# Fitting a minibinder to the plasmid maintenance system killer

The surface at issue on the bacterial plasmid maintenance system killer was largely helical, with short stretches of loop. It mixed arginines and acidic side chains with small polar, aliphatic and aromatic ones. The binder had 92 residues, and each candidate carried one or two swaps on the template, meaning the best design up to that point.

Target sequence: MKIRNVIHKGLRRFIEEDDASGLQSAFVPKLRRIISFLQDMEQEEELRTVPSWKAHQLTGDRKGTWSLFVTKNWRLTFRIDRTEIEIIDLDYEDYH

Starting binder: NMTKKEIRQRIRQVKSDTPKIGALLRRKQRKARKQIVAAKAEIEADGHESPKQKARLDYLKSMLEYYIGIGVEGKAMGKAEVAALKVELAAQ

Modelled complex:
Amino acid sequence: MKIRNVIHKGLRRFIEEDDASGLQSAFVPKLRRIISFLQDMEQEEELRTVPSWKAHQLTGDRKGTWSLFVTKNWRLTFRIDRTEIEIIDLDYEDYH
Amino acid sequence: NMTKKEIRQRIRQVKSDTPKIGALLRRKQRKARKQIVAAKAEIEADGHESPKQKARLDYLKSMLEYYIGIGVEGKAMGKAEVAALKVELAAQ
């Protein structure tokens, strides 16, 4: 799927410019794998084919947002525009 | 901690989802094999392998290997999760 926009500045530089300086170097290989998968993805159900990502949709105020496990403290979050078949609001979030 | 009702609902969900995920994984494997063939053909047509082409091919091969591994174990993993949930259910 096309990634329409990226909220996290360090992640945006990584995706758009191949500049990982805004990311923790230890997690760059895992982030590159997830981003490559998202760019190749045709259907949102494909997110469940990688159990270690613990892919699930959030509820409440963030209903319809996907969350992927990156580390204990970090998640990738995004929505999918089902009309354009694009990833929107891709973010890299700190979770406790 | 899940309630008995939540445990039963999860068992039903796992049993329903396991064959659907298996079919999707087989589709992903077929797609990845076609993409690997196409990526190799591009490299041969170029006469050399660029760093981007190498990274793409390495990604595709690693994902194919992963889909095969999960596909082989996916039914067993579903059965094991259901068995563990049934033990938890019986303990309450």

All structures and outcomes here came from a structural model and remain plausible predictions that no experiment has checked.

## 1. Positions 59 and 66

Alanine in place of Tyr59 and isoleucine in place of Tyr66, both on the binder's second helix, left the modelled interface about the same. Neither this candidate nor the starting design could be placed reliably on the target, so there were no contacts to compare. The start remained the template.

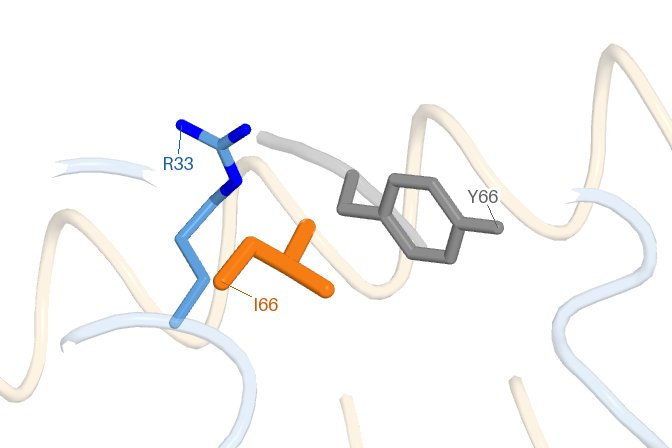
Isoleucine (orange) in place of Tyr66 (gray), with target Arg33 (blue) and the old binder laid onto the new pose. Here and below, any dashes link polar atoms that lie close in one sampled model; the text goes by what most predictions agree on, which may be fewer bonds.

## 2. Position 59

With asparagine in place of Tyr59, the modelled interface improved greatly. The binder now took up a defined position, with Asn59 hydrogen-bonded to the target's Ser36. A compact amide probably fitted against the target helix more easily than a bulky phenol ring. This candidate became the template.

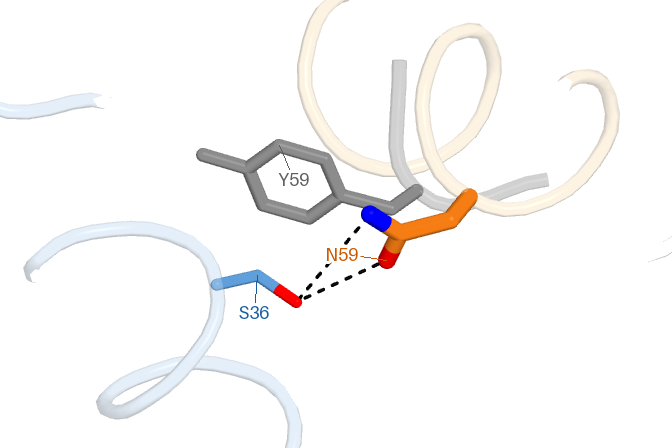
Asparagine in place of Tyr59, with target Ser36 and the old binder superposed on the new pose.

## 3. Position 63

Serine in place of Met63 made the modelled interface deteriorate. Methionine had lain across the target's Arg33, Ser36 and Phe37, whereas serine only grazed Arg33 and Ser36, apparently too short to fill the space. Binder Met77 reached target Pro51, but the hydrogen bonds from binder Asn59 and Ser62 disappeared. Methionine stayed.

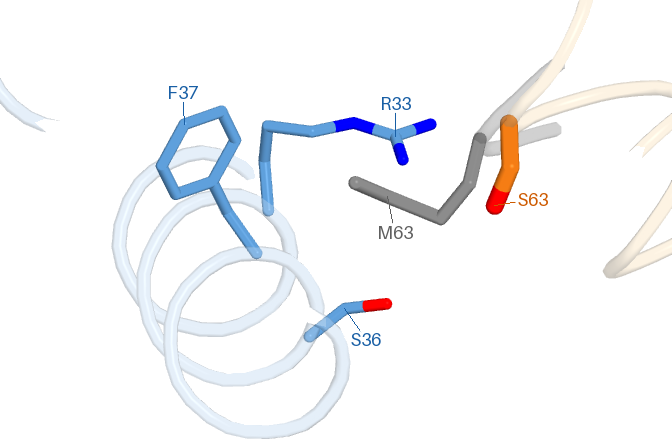
Serine in place of Met63, with target Arg33, Ser36 and Phe37.

## 4. Position 25

Phenylalanine in place of Leu25, on the first helix, improved the modelled interface and was kept. Leucine had rested against the target's Thr49, and the ring reached Phe37 as well. That aromatic packing seemingly outweighed losses nearby: binder Leu24 left Thr49, and binder Lys28 gave up a salt bridge to target Asp40 and its packing against Glu46.

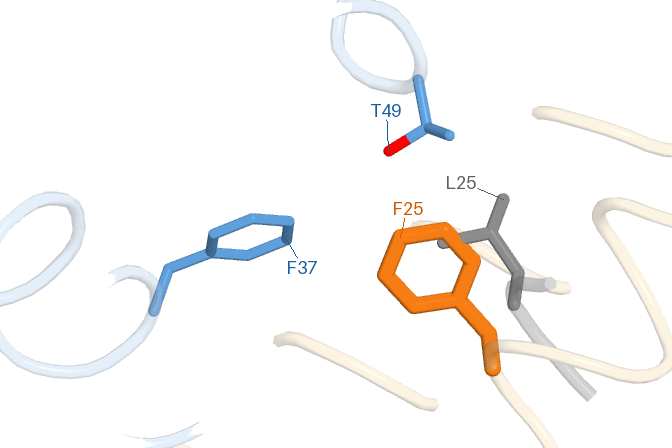
Phenylalanine in place of Leu25, with target Phe37 and Thr49.

## 5. Positions 25 and 28

With arginine in place of Phe25 and tyrosine in place of Lys28, the modelled interface deteriorated sharply. Both old side chains had touched the target's Phe37, and the lysine had paired with its Glu46; now the binder had no dependable placement. Putting charge on a hydrophobic patch or removing the salt bridge could each have been responsible. Neither swap was retained.

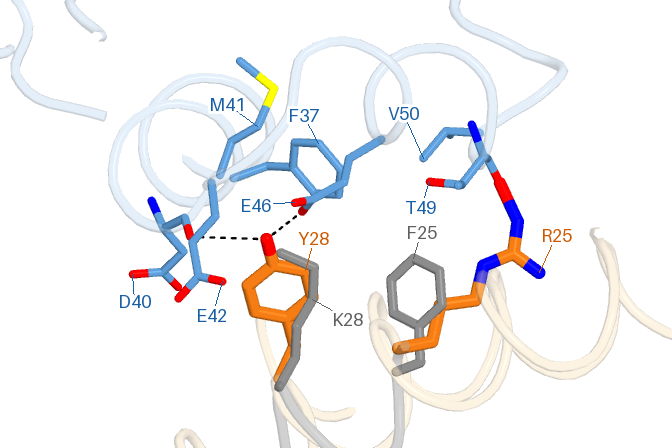
Arginine and tyrosine in place of Phe25 and Lys28, with target residues including Phe37, Glu46 and Thr49.

## 6. Positions 62 and 66

This candidate had aspartate in place of Ser62 and phenylalanine in place of Tyr66, and the modelled interface improved. Serine's hydrogen bond to the target's Arg33 became a salt bridge, while the new ring stayed against Arg33 and also met Val50 and Trp53. Binder Lys28 left target Phe37 and bonded to the Asp40 backbone, as binder Tyr67 and Ile70 settled against Asp40 and Phe37, respectively. Either swap could have supplied the gain, and both went forward.

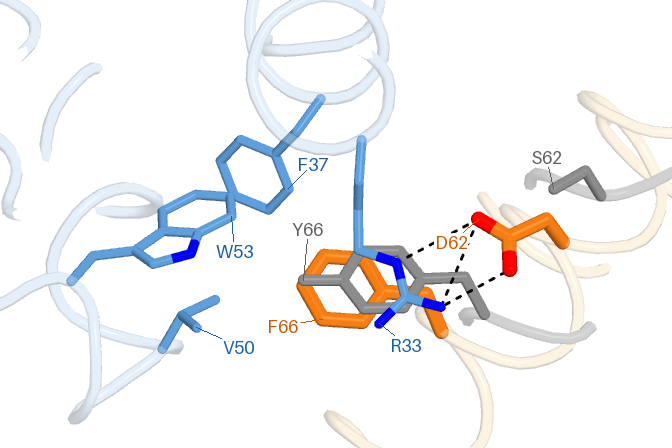
Aspartate and phenylalanine in place of Ser62 and Tyr66, with target Arg33, Phe37, Val50 and Trp53.

## 7. Position 63

Histidine in place of Met63 caused a large deterioration in the modelled interface. It hydrogen-bonded to the target's Ser36 but lacked methionine's contacts with Arg33 and Phe37, and binder Asn59 lost its own bond to Ser36. A rigid, polar ring probably could not follow this surface as a flexible thioether did. Binder Lys31 gained a salt bridge to target Asp40, but the template stood.

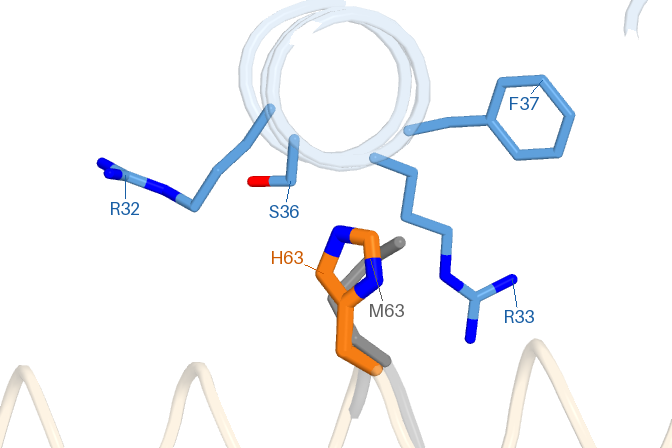
Histidine in place of Met63, with target Arg32, Arg33, Ser36 and Phe37.

## 8. Position 67

When arginine stood in place of Tyr67, the modelled interface deteriorated severely, so tyrosine remained. It had leaned on the target's Phe37 and Asp40 and hydrogen-bonded to the latter. Arginine still touched Phe37 and formed a salt bridge with Asp40, while binder Lys28 reached target Glu42. These reasonable-looking contacts did not explain the loss.

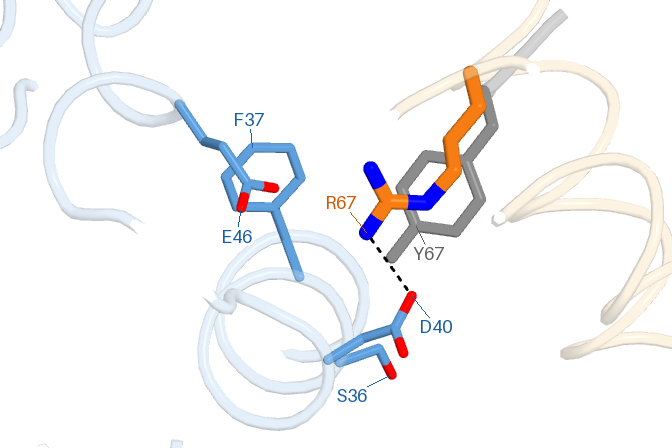
Arginine in place of Tyr67, with target Ser36, Phe37, Asp40 and Glu46.

## 9. Position 59

Histidine in place of Asn59 made little difference to the modelled interface. Like asparagine, it lay against the target's Arg32 and hydrogen-bonded to Ser36, suggesting that imidazole could do the amide's job here. The template kept asparagine.

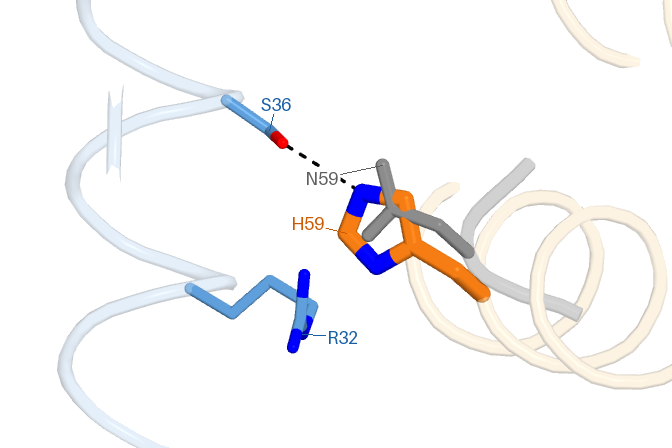
Histidine in place of Asn59, with target Arg32 and Ser36.

## 10. Positions 66 and 70

Tyrosine in place of Phe66, together with leucine in place of Ile70, improved the modelled interface and gave the next template. The restored tyrosine kept only the target's Arg33, and leucine held Val50 without isoleucine's contact to Phe37, so the local packing offered no explanation. Elsewhere, binder Leu24 and Lys28 regained target Thr49 and Phe37, respectively, while contact with Asp40 thinned. The first helix may have seated better.

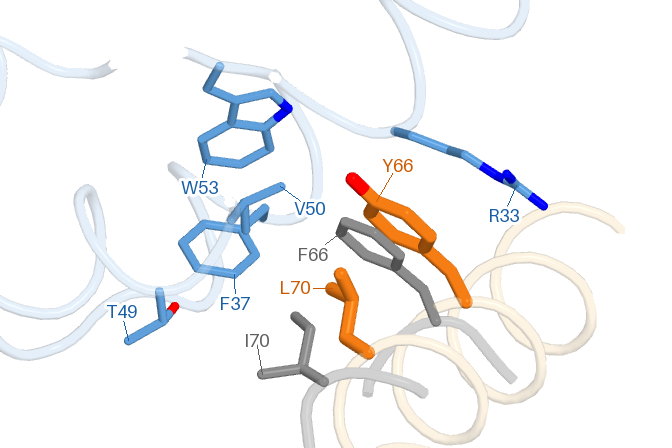
Tyrosine and leucine in place of Phe66 and Ile70, with target residues including Arg33, Phe37 and Val50.

## 11. Positions 24 and 59

With lysine in place of Leu24 and tryptophan in place of Asn59, the modelled interface deteriorated markedly, and both swaps were dropped. Lysine stayed against the target's Glu46 and bonded to Gln43 but lost Thr49. Tryptophan kept asparagine's partners and added Arg33, and binder Lys31 paired with target Asp40, yet binder Met63 came off Phe37. Crowding by the indole or lost hydrophobic packing at 24 might have been responsible.

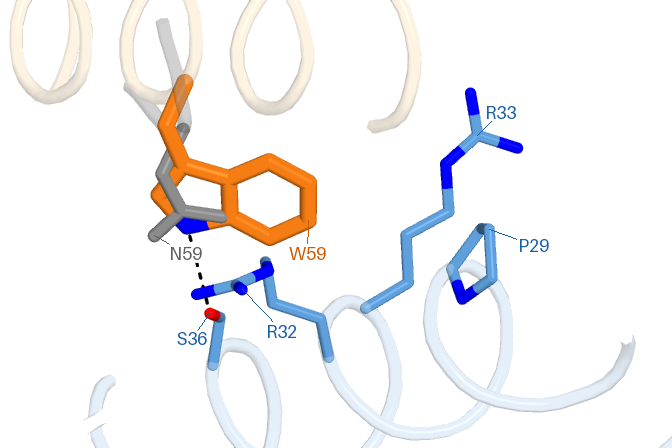
Tryptophan in place of Asn59, with target Pro29, Arg32, Arg33 and Ser36.

## 12. Positions 25 and 27

Leucine in place of Phe25 and methionine in place of Arg27 led the modelled interface to deteriorate, leaving the template unchanged. Leucine reached the target's Thr49 but not Phe37, and methionine lost arginine's glancing contact with Glu42. The first helix gained contacts with target Glu45, Arg48 and Thr49, while binder Met77 left Pro51. Given candidate 4, the missing ring was the likelier cause.

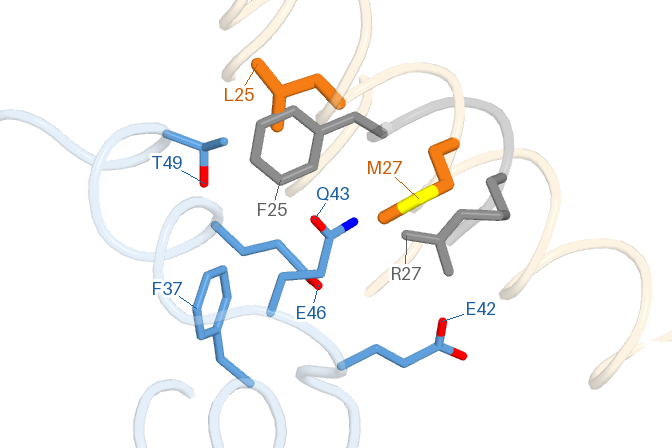
Leucine and methionine in place of Phe25 and Arg27, with target residues including Phe37, Glu42 and Thr49.

## 13. Position 62

Phenylalanine went in place of Asp62, and the modelled interface deteriorated. The ring lay against the target's Arg33, where the carboxylate had formed a salt bridge. Charge pairing appeared to be worth more here than added surface, and aspartate was retained.

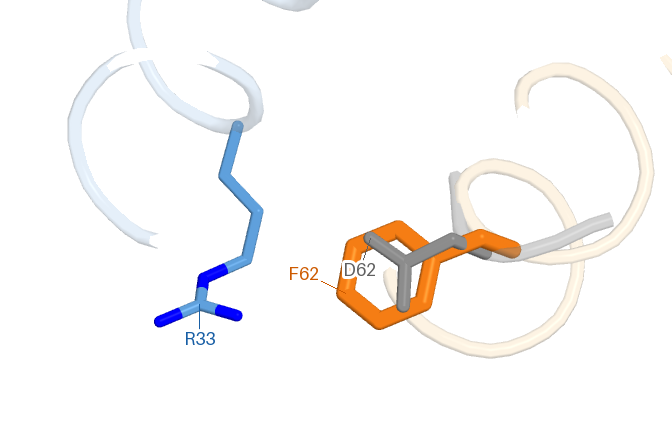
Phenylalanine in place of Asp62, with target Arg33.

## 14. Positions 59 and 77

With leucine in place of Asn59 and isoleucine in place of Met77, the modelled interface held roughly steady, and neither swap was adopted. Leucine kept the target's Arg32 without bonding to Ser36, and isoleucine merely brushed Pro51, where methionine had packed. Unless the swaps offset each other, moderate size at 59 seemed to matter more than the hydrogen bond.

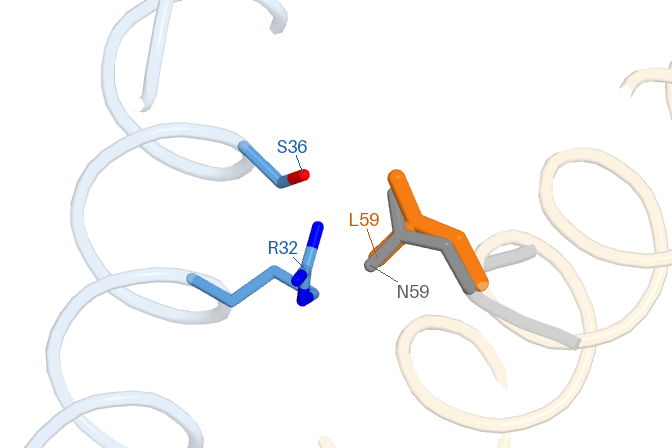
Leucine in place of Asn59, with target Arg32 and Ser36.

## 15. Positions 19 and 27

Asparagine in place of Pro19 and glutamine in place of Arg27 left the modelled interface essentially unchanged. Neither residue at 19 made lasting contact, and both at 27 only skimmed the target's Glu42. These positions looked peripheral, and the template stayed as it was.

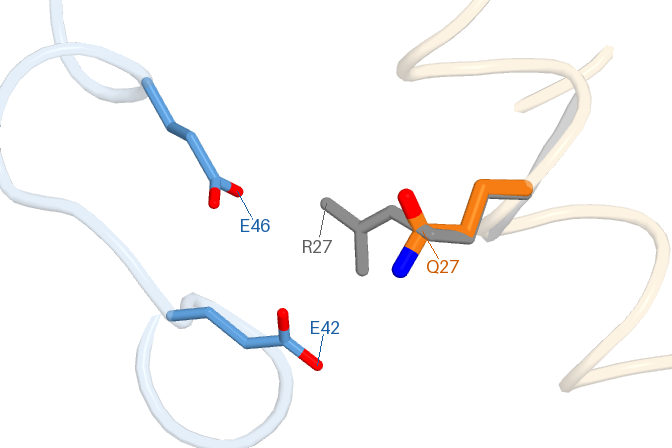
Glutamine in place of Arg27, with target Glu42 and Glu46.

## 16. Positions 28 and 63

Tyrosine in place of Lys28 and phenylalanine in place of Met63 brought a steep deterioration of the modelled interface. Tyrosine touched the target's Phe37 and Asp40 but reduced the Glu46 salt bridge to a hydrogen bond, while phenylalanine traded Phe37 for Arg32. Binder Arg27 and Lys31 gained contacts, but Asn59 lost its bond to target Ser36, and Tyr67 its hold on Phe37 and Asp40. Either new ring may have displaced its neighbours, and neither was kept.

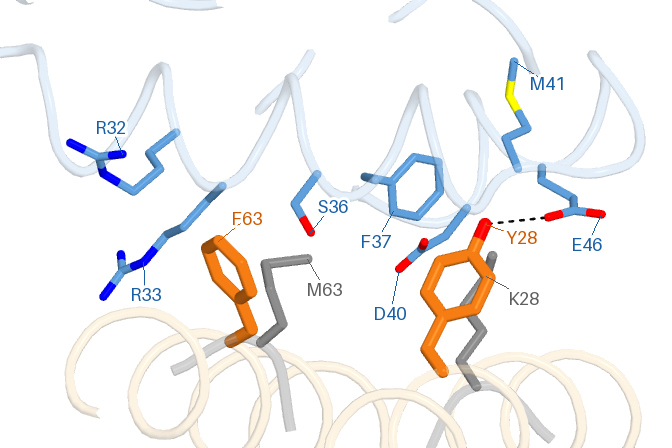
Tyrosine and phenylalanine in place of Lys28 and Met63, with target residues including Arg32, Ser36, Phe37 and Glu46.

## What this target wanted from a binder

Candidate 10 was the best overall, with a confidently predicted interface far better than the start's. It differed from the starting binder by Phe25, Asn59, Asp62 and Leu70.

Final binder: NMTKKEIRQRIRQVKSDTPKIGALFRRKQRKARKQIVAAKAEIEADGHESPKQKARLDNLKDMLEYYIGLGVEGKAMGKAEVAALKVELAAQ

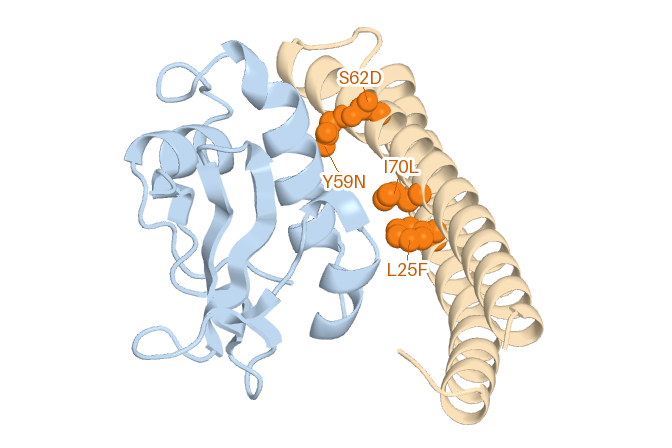
The final complex, with the target pale blue, the binder pale orange and side chains that differ from the start as orange spheres.

The predictions favored surrounding the target's Phe37 from both binder helices, with an aromatic ring at 25, a flexible methionine at 63, a tyrosine at 67 that also bonded to Asp40, and a lysine at 28 that also paired with Glu46. Nearby, they preferred a carboxylate at 62 opposite target Arg33 and a medium-sized residue at 59 beside Arg32 and Ser36. Binder Leu24, Tyr66, Leu70 and Met77 completed the packing against target Thr49, Arg33, Val50 and Pro51, respectively.

They disfavored polar residues at 63, arginine at 67, phenylalanine at 62 and tyrosine at 59. Tyrosine at 28, arginine at 25, lysine at 24, tryptophan at 59 and phenylalanine at 63 were also suspect, though each appeared only in paired swaps.